User: The target is a zinc-ribbon 15 domain-containing protein from Saccharomycetales, possibly just one domain of it.

Target sequence: MDFCFFLIGFKEFNKPLPDIGNIPCYCGHCHNQSAFAVRTINCVTLFFIPVLPFYYQKRLKCNICGTTGGLDATAMDRMKSGQPVAIG

Starting minibinder, 90 residues: GPSPAARALAALFEEMEEYRKRSEPMFNNIIDRLLRIEEEGEELERRGEPGGEEGRRLREELAEIAREIAAATKPPFAFVRAYFAIMAQQ

Backbone model:
Amino acid sequence: MDFCFFLIGFKEFNKPLPDIGNIPCYCGHCHNQSAFAVRTINCVTLFFIPVLPFYYQKRLKCNICGTTGGLDATAMDRMKSGQPVAIG
Amino acid sequence: GPSPAARALAALFEEMEEYRKRSEPMFNNIIDRLLRIEEEGEELERRGEPGGEEGRRLREELAEIAREIAAATKPPFAFVRAYFAIMAQQ
């Protein structure tokens, strides 16, 4: 076992987007209406403690299978106007 | 029986886990604030007003968060130092 593996790691935090995070989208991987718009922060960890937030993104993430897809301005506008959006 | 290094590592990992649990609400609060700041900053950019009073307030809040993170990373860096000190005795 490599002890250095435990010193530095990564942790991902996901939170729903405030206005469209409750709108279900189709997940092509698991075939459910289970993908939701989230805000994500990635952190570097030291011994599993999240000490450095280093990356922010918005994306679609499936709550069942974990598949992710991009969430650009066009997709967000489609969701706000009630148009379908999918991943997978 | 366990070696002195094994006992020291066990004690260190226990202390780490206690800090991780104790610090979790603070880091969750920091994450929530960072996400809010990002959203507000994007809105200011869309309005063409990133340099105004509200933009200044967001940058000041980021500076405060940076100081909170700096203080909160002292124990994790101490854990790293303690780990290497134990391993250097091998």

What is the site like?

Expert: It is mostly strands, with a hydrophobic surface that includes target Phe13, Ile41 and the stretch from Leu46 to Pro53, alongside positively charged Lys15, Arg39 and Lys58. The binder meets it with two helices. All structures and outcomes here are computed, not measured. Each variant is compared with the reference, the best design so far, and only improvements carry forward.

User: Tell me if L34F compromises binding.

Expert: Yes, predicted binding suffers. Leu34, on binder helix 1, rests against target Ile41 and Pro53. Phenylalanine may be too bulky there, but the variant has no reliable pose to confirm that.

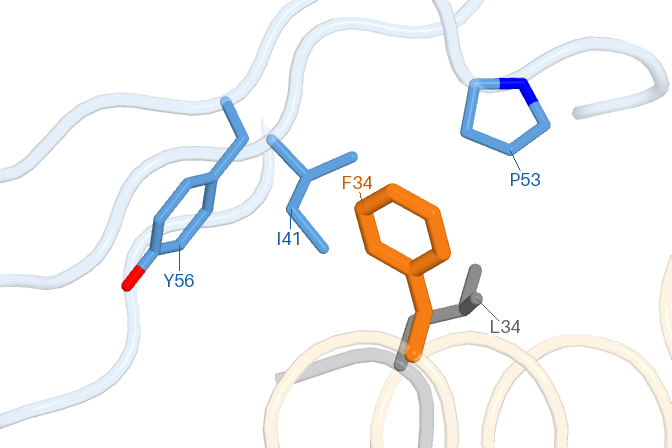
L34F beside target Ile41, Pro53 and Tyr56, with the old side chain gray, the new one orange and target residues blue. Only one of the repeated predictions is pictured each time, with dashes for its possible hydrogen bonds; the discussion ignores those that don't recur across predictions.

User: Does D32S do anything to binding at all?

Expert: Yes, it is predicted to weaken it. Asp32, on helix 1, forms a salt bridge with target Lys15. The variant's placement is uncertain, but neutral serine cannot supply that charge pairing, a plausible cause.

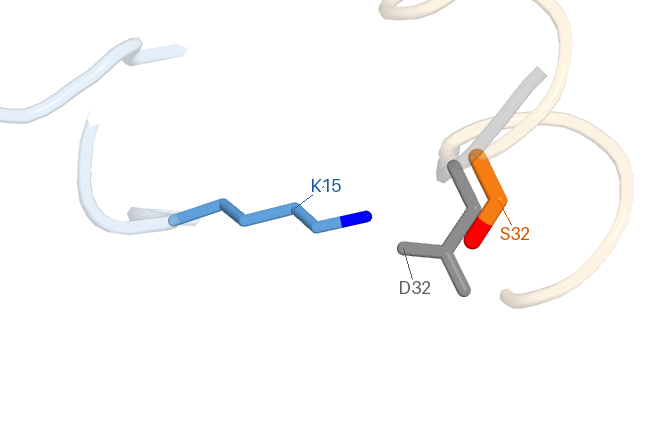
D32S beside target Lys15.

User: Could L35Y cost the binder some of its grip?

Expert: No, the modelled grip stays about the same. Leu35, on helix 1, touches target Lys15, Arg39 and Ile41. Tyrosine keeps these, reaches target Tyr56 and hydrogen-bonds to the backbone of target Phe13 and Arg39. The cost of taking its hydroxyl out of water may offset those gains.

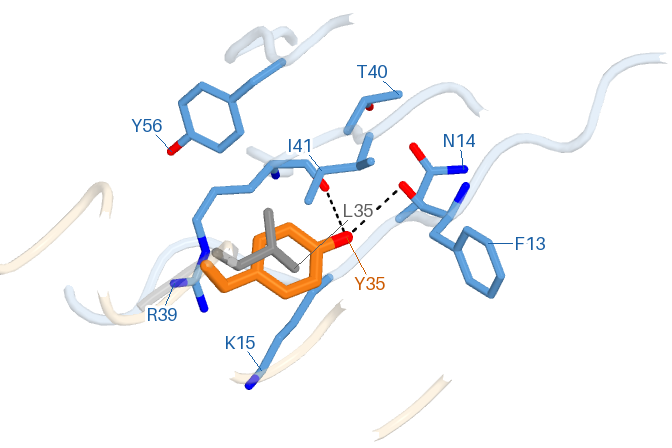
L35Y among target Phe13, Lys15, Arg39, Ile41 and Tyr56.

User: Is Y19M likely to hurt the interaction?

Expert: Yes, it is expected to hurt. Tyr19, on helix 1, lies against target Ile49. Flexible methionine may cover that side chain less well than a flat ring, though the variant cannot be placed with confidence.

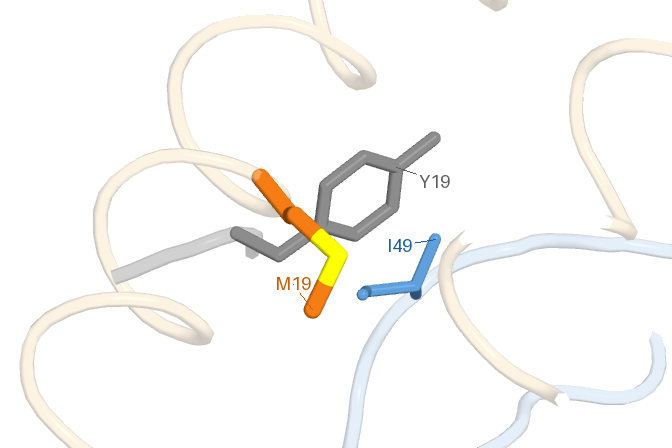
Y19M beside target Ile49.

User: Where does E38I stand relative to the reference?

Expert: Ahead in predicted binding, so it becomes the reference. Glu38, on helix 1, has no lasting contact with the target, whereas isoleucine meets target Tyr56. A nonpolar side chain probably suits that ring better.

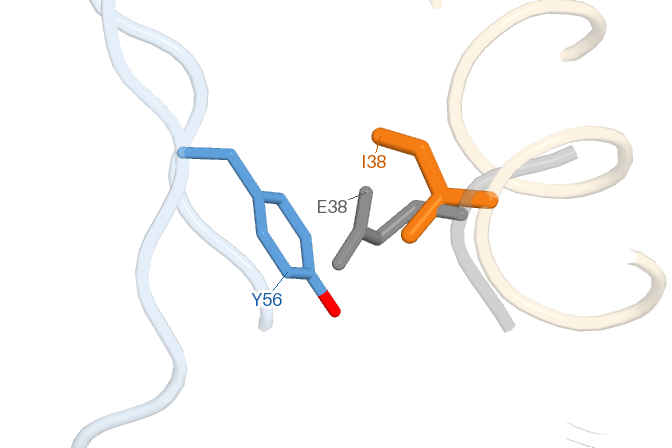
E38I beside target Tyr56.

User: Tell me if Y83W compromises binding.

Expert: Yes, computed binding is weaker. Tyr83, on helix 2, touches target Leu7 and Phe47. Tryptophan trades Leu7 for target Phe3, and binder Phe84 also loses Leu7, suggesting that the larger ring disturbs the local fit.

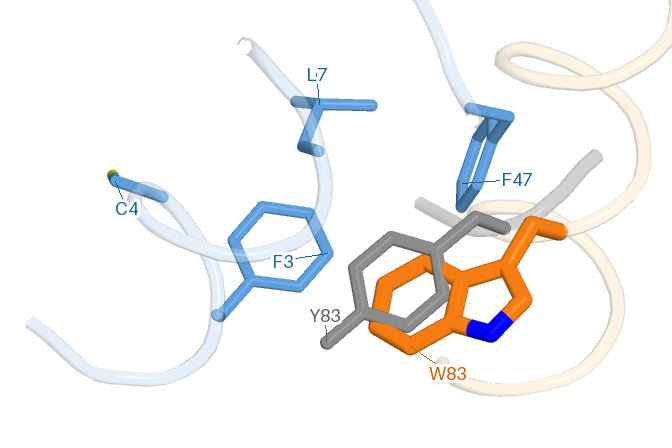
Y83W among target Phe3, Cys4, Leu7 and Phe47.

User: Does F13Y affect binding at all?

Expert: Not really, it is predicted to be neutral. The binder's own Phe13, on helix 1, only grazes target Phe47, as does tyrosine, so the hydroxyl seems to have little to act on.

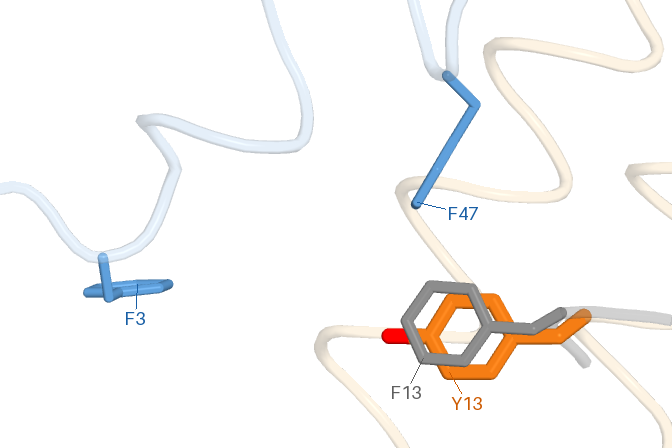
F13Y near target Phe3 and Phe47.

User: Could R20L loosen the binder's grip?

Expert: Yes, the modelled grip loosens. Both side chains contact target Phe48 and Ile49 from helix 1. Elsewhere, binder Ile31 loses target Ile41 and binder Glu39 loses target Arg39, while helix 2 contacts rearrange. The binder may shift, but the local contacts don't explain the result.

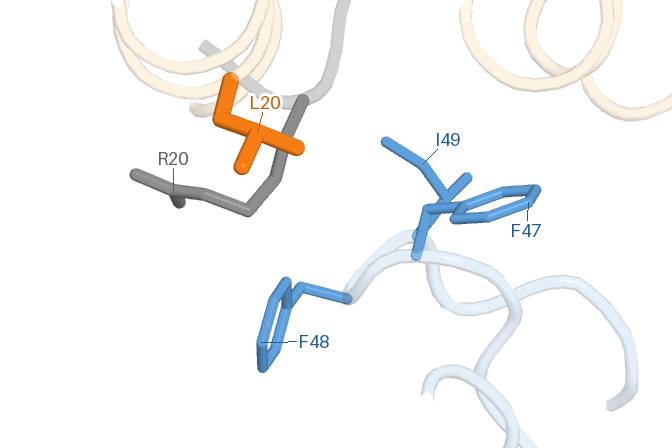
R20L beside target Phe47, Phe48 and Ile49.

User: Is F27E likely to hurt the interaction?

Expert: Yes, and the predicted loss is large. Phe27, on helix 1, covers target Ile49 and Pro50. No dependable pose emerges with glutamate, whose charge presumably suits this greasy patch poorly.

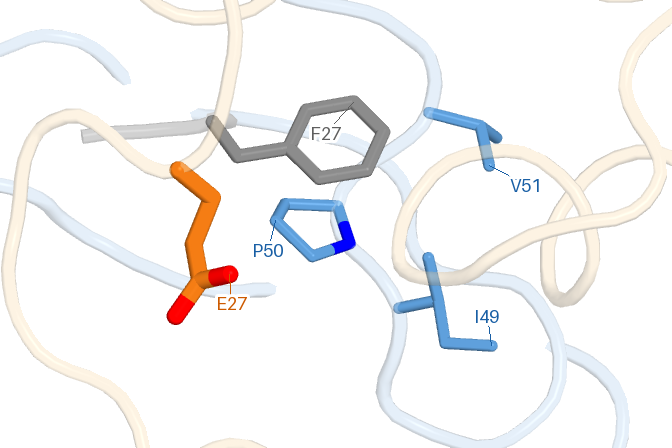
F27E, laid onto the earlier design's pose, beside target Ile49, Pro50 and Val51.

User: Where does L35F stand against the reference?

Expert: Ahead in the predictions, and it carries forward. Phenylalanine keeps leucine's contacts with target Lys15, Arg39 and Ile41 and exchanges target Tyr56 for Phe13. Pairing aromatic rings may outweigh binder Glu39 losing touch with target Arg39.

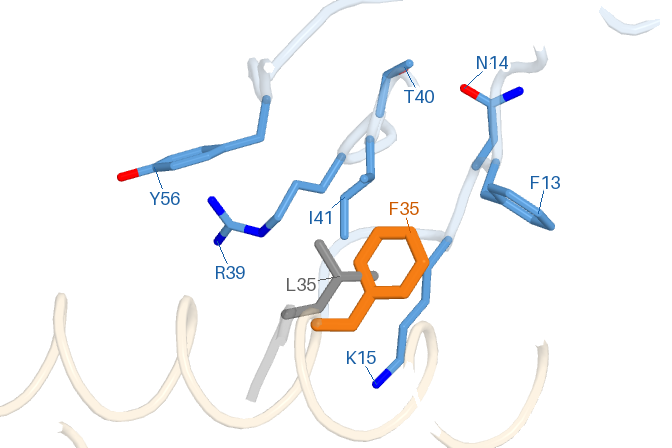
L35F among target Phe13, Lys15, Arg39, Ile41 and Tyr56.

User: Tell me if F35Y compromises binding.

Expert: Yes, predicted binding drops. Tyrosine again hydrogen-bonds to the backbone of target Phe13 and Arg39, but gives up phenylalanine's packing against that Phe13. This fits its earlier tie with leucine: added hydrogen bonds need not bring a net gain.

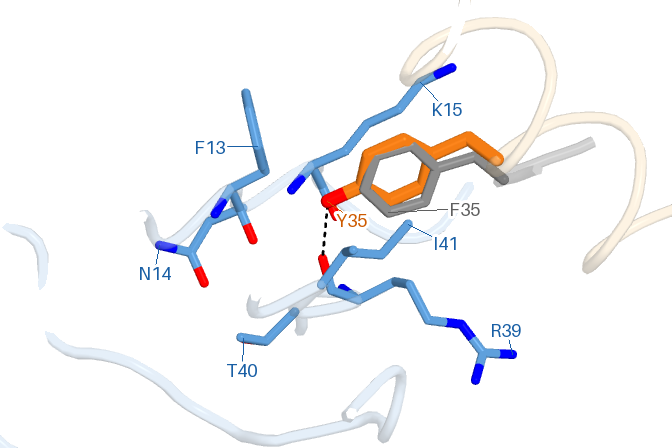
F35Y among target Phe13, Lys15, Arg39 and Ile41.

User: Does P76V do anything to binding?

Expert: Yes, it strengthens computed binding and joins the reference. Pro76, on helix 2, touches target Leu46, Ile49 and Val51. Valine drops Val51, and binder Phe79 loses target Phe47, so contacts don't explain the gain. Replacing proline restores a backbone NH, which may steady the helix.

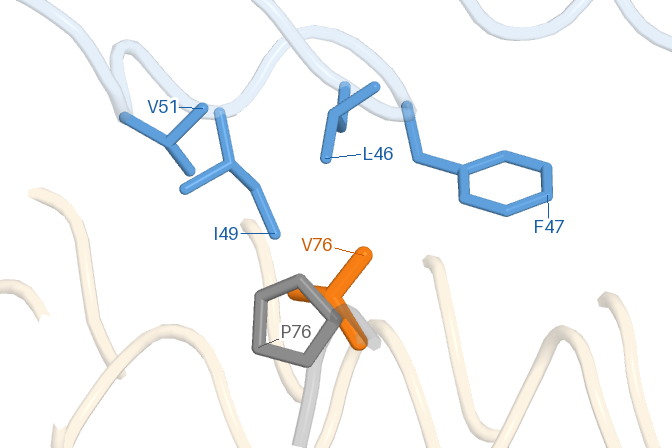
P76V among target Leu46, Phe47, Ile49 and Val51.

User: Could T73A cost the binder some grip?

Expert: No, the predicted grip is much as before. Thr73, on helix 2, leans on target Val51, which alanine only brushes. Among other shifts, binder Asp32 loses its salt bridge to target Lys15 while binder Glu42 gains one to target Arg39, so the changes may cancel.

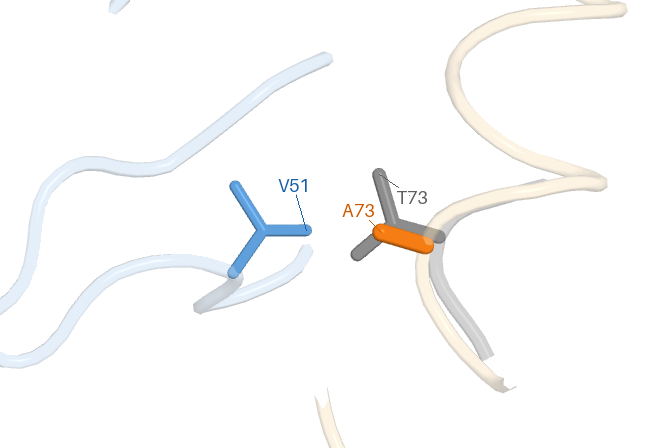
T73A beside target Val51.

User: Is F35Q likely to hurt the interaction?

Expert: Yes, it is expected to hurt badly. Glutamine still touches target Lys15 and hydrogen-bonds to target Arg39 and the Pro16 backbone, but abandons target Phe13, Thr40, Ile41 and Tyr56. Polar bonds apparently cannot replace the ring's broad cover.

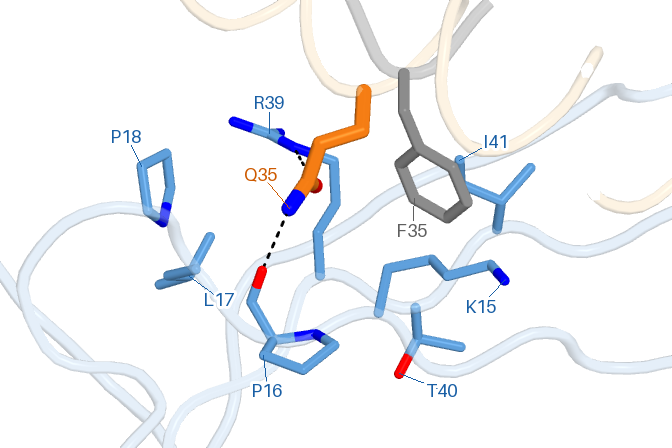
F35Q among target Lys15, Pro16, Arg39 and Ile41.

User: Where does F84A stand relative to the reference?

Expert: About level in predicted binding. Phe84, on helix 2, touches target Phe3 in the reference, while alanine makes no consistent contact. This ring seems to contribute little.

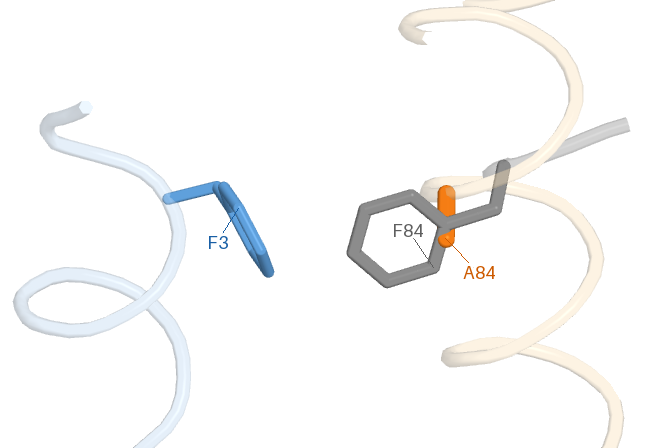
F84A near target Phe3.

User: Tell me if A72H compromises binding.

Expert: It doesn't; modelled binding strengthens, and the substitution is kept. Ala72, on helix 2, has no stable target partner. Histidine reaches target Val51 and hydrogen-bonds to the backbone of target Pro50. Binder Phe27 also leaves target Ile49 and gains target Phe13, Cys43 and Pro53, while binder Arg20 loses target Phe48. Both the new bond and the repacking may help.

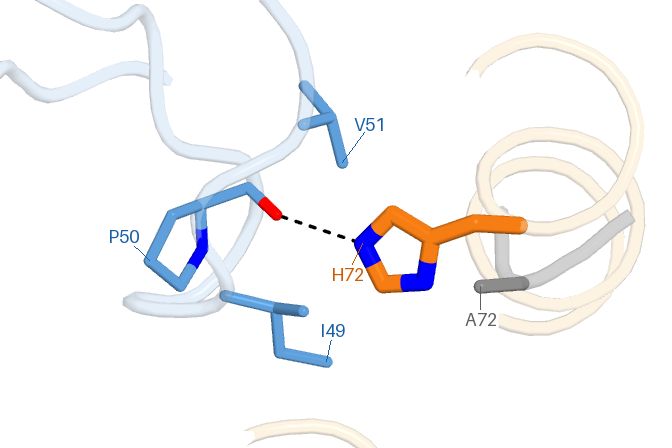
A72H beside target Ile49, Pro50 and Val51.

User: Which design is best overall?

Expert: The one combining L35F, E38I, A72H and P76V. It is predicted to bind far better than the start, with a confidently modelled interface.

Final sequence: GPSPAARALAALFEEMEEYRKRSEPMFNNIIDRLFRIIEEGEELERRGEPGGEEGRRLREELAEIAREIAAHTKPVFAFVRAYFAIMAQQ

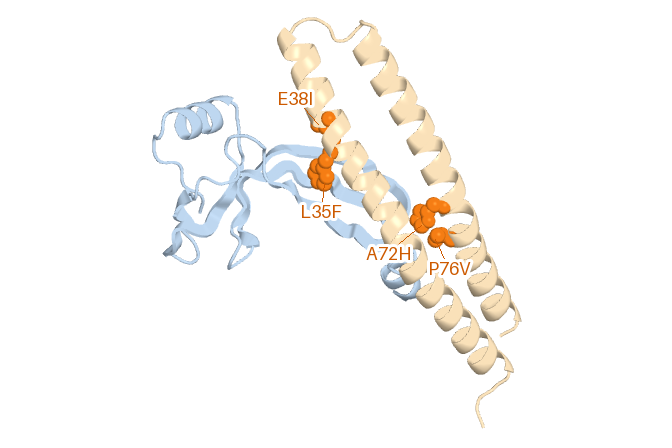
The final complex, with the target pale blue, the binder pale orange and side chains that differ from the start as orange spheres.

User: What does this target want from a binder?

Expert: The predictions favor broad hydrophobic cover with a few well-placed polar groups. On helix 1, that means Phe27 over the target's Pro50 region, Phe35 against target Phe13 and Ile41, and nonpolar Ile38 by target Tyr56. They also favor keeping the binder's aromatic Tyr19 and long Arg20 near target Ile49, its Leu34 on target Pro53, and its acidic Asp32, although that residue's salt bridge is absent from the final model.

On helix 2, they favor valine over proline at 76, against target Leu46 and Ile49, and histidine at 72 to reach the target backbone. Binder positions 13, 73 and 84 tolerate the substitutions tried.

They disfavor glutamate at binder position 27 and glutamine at 35 most strongly, and also extra bulk at 34 or 83. Hydrogen bonds appear most useful here when they add to hydrophobic packing without displacing it.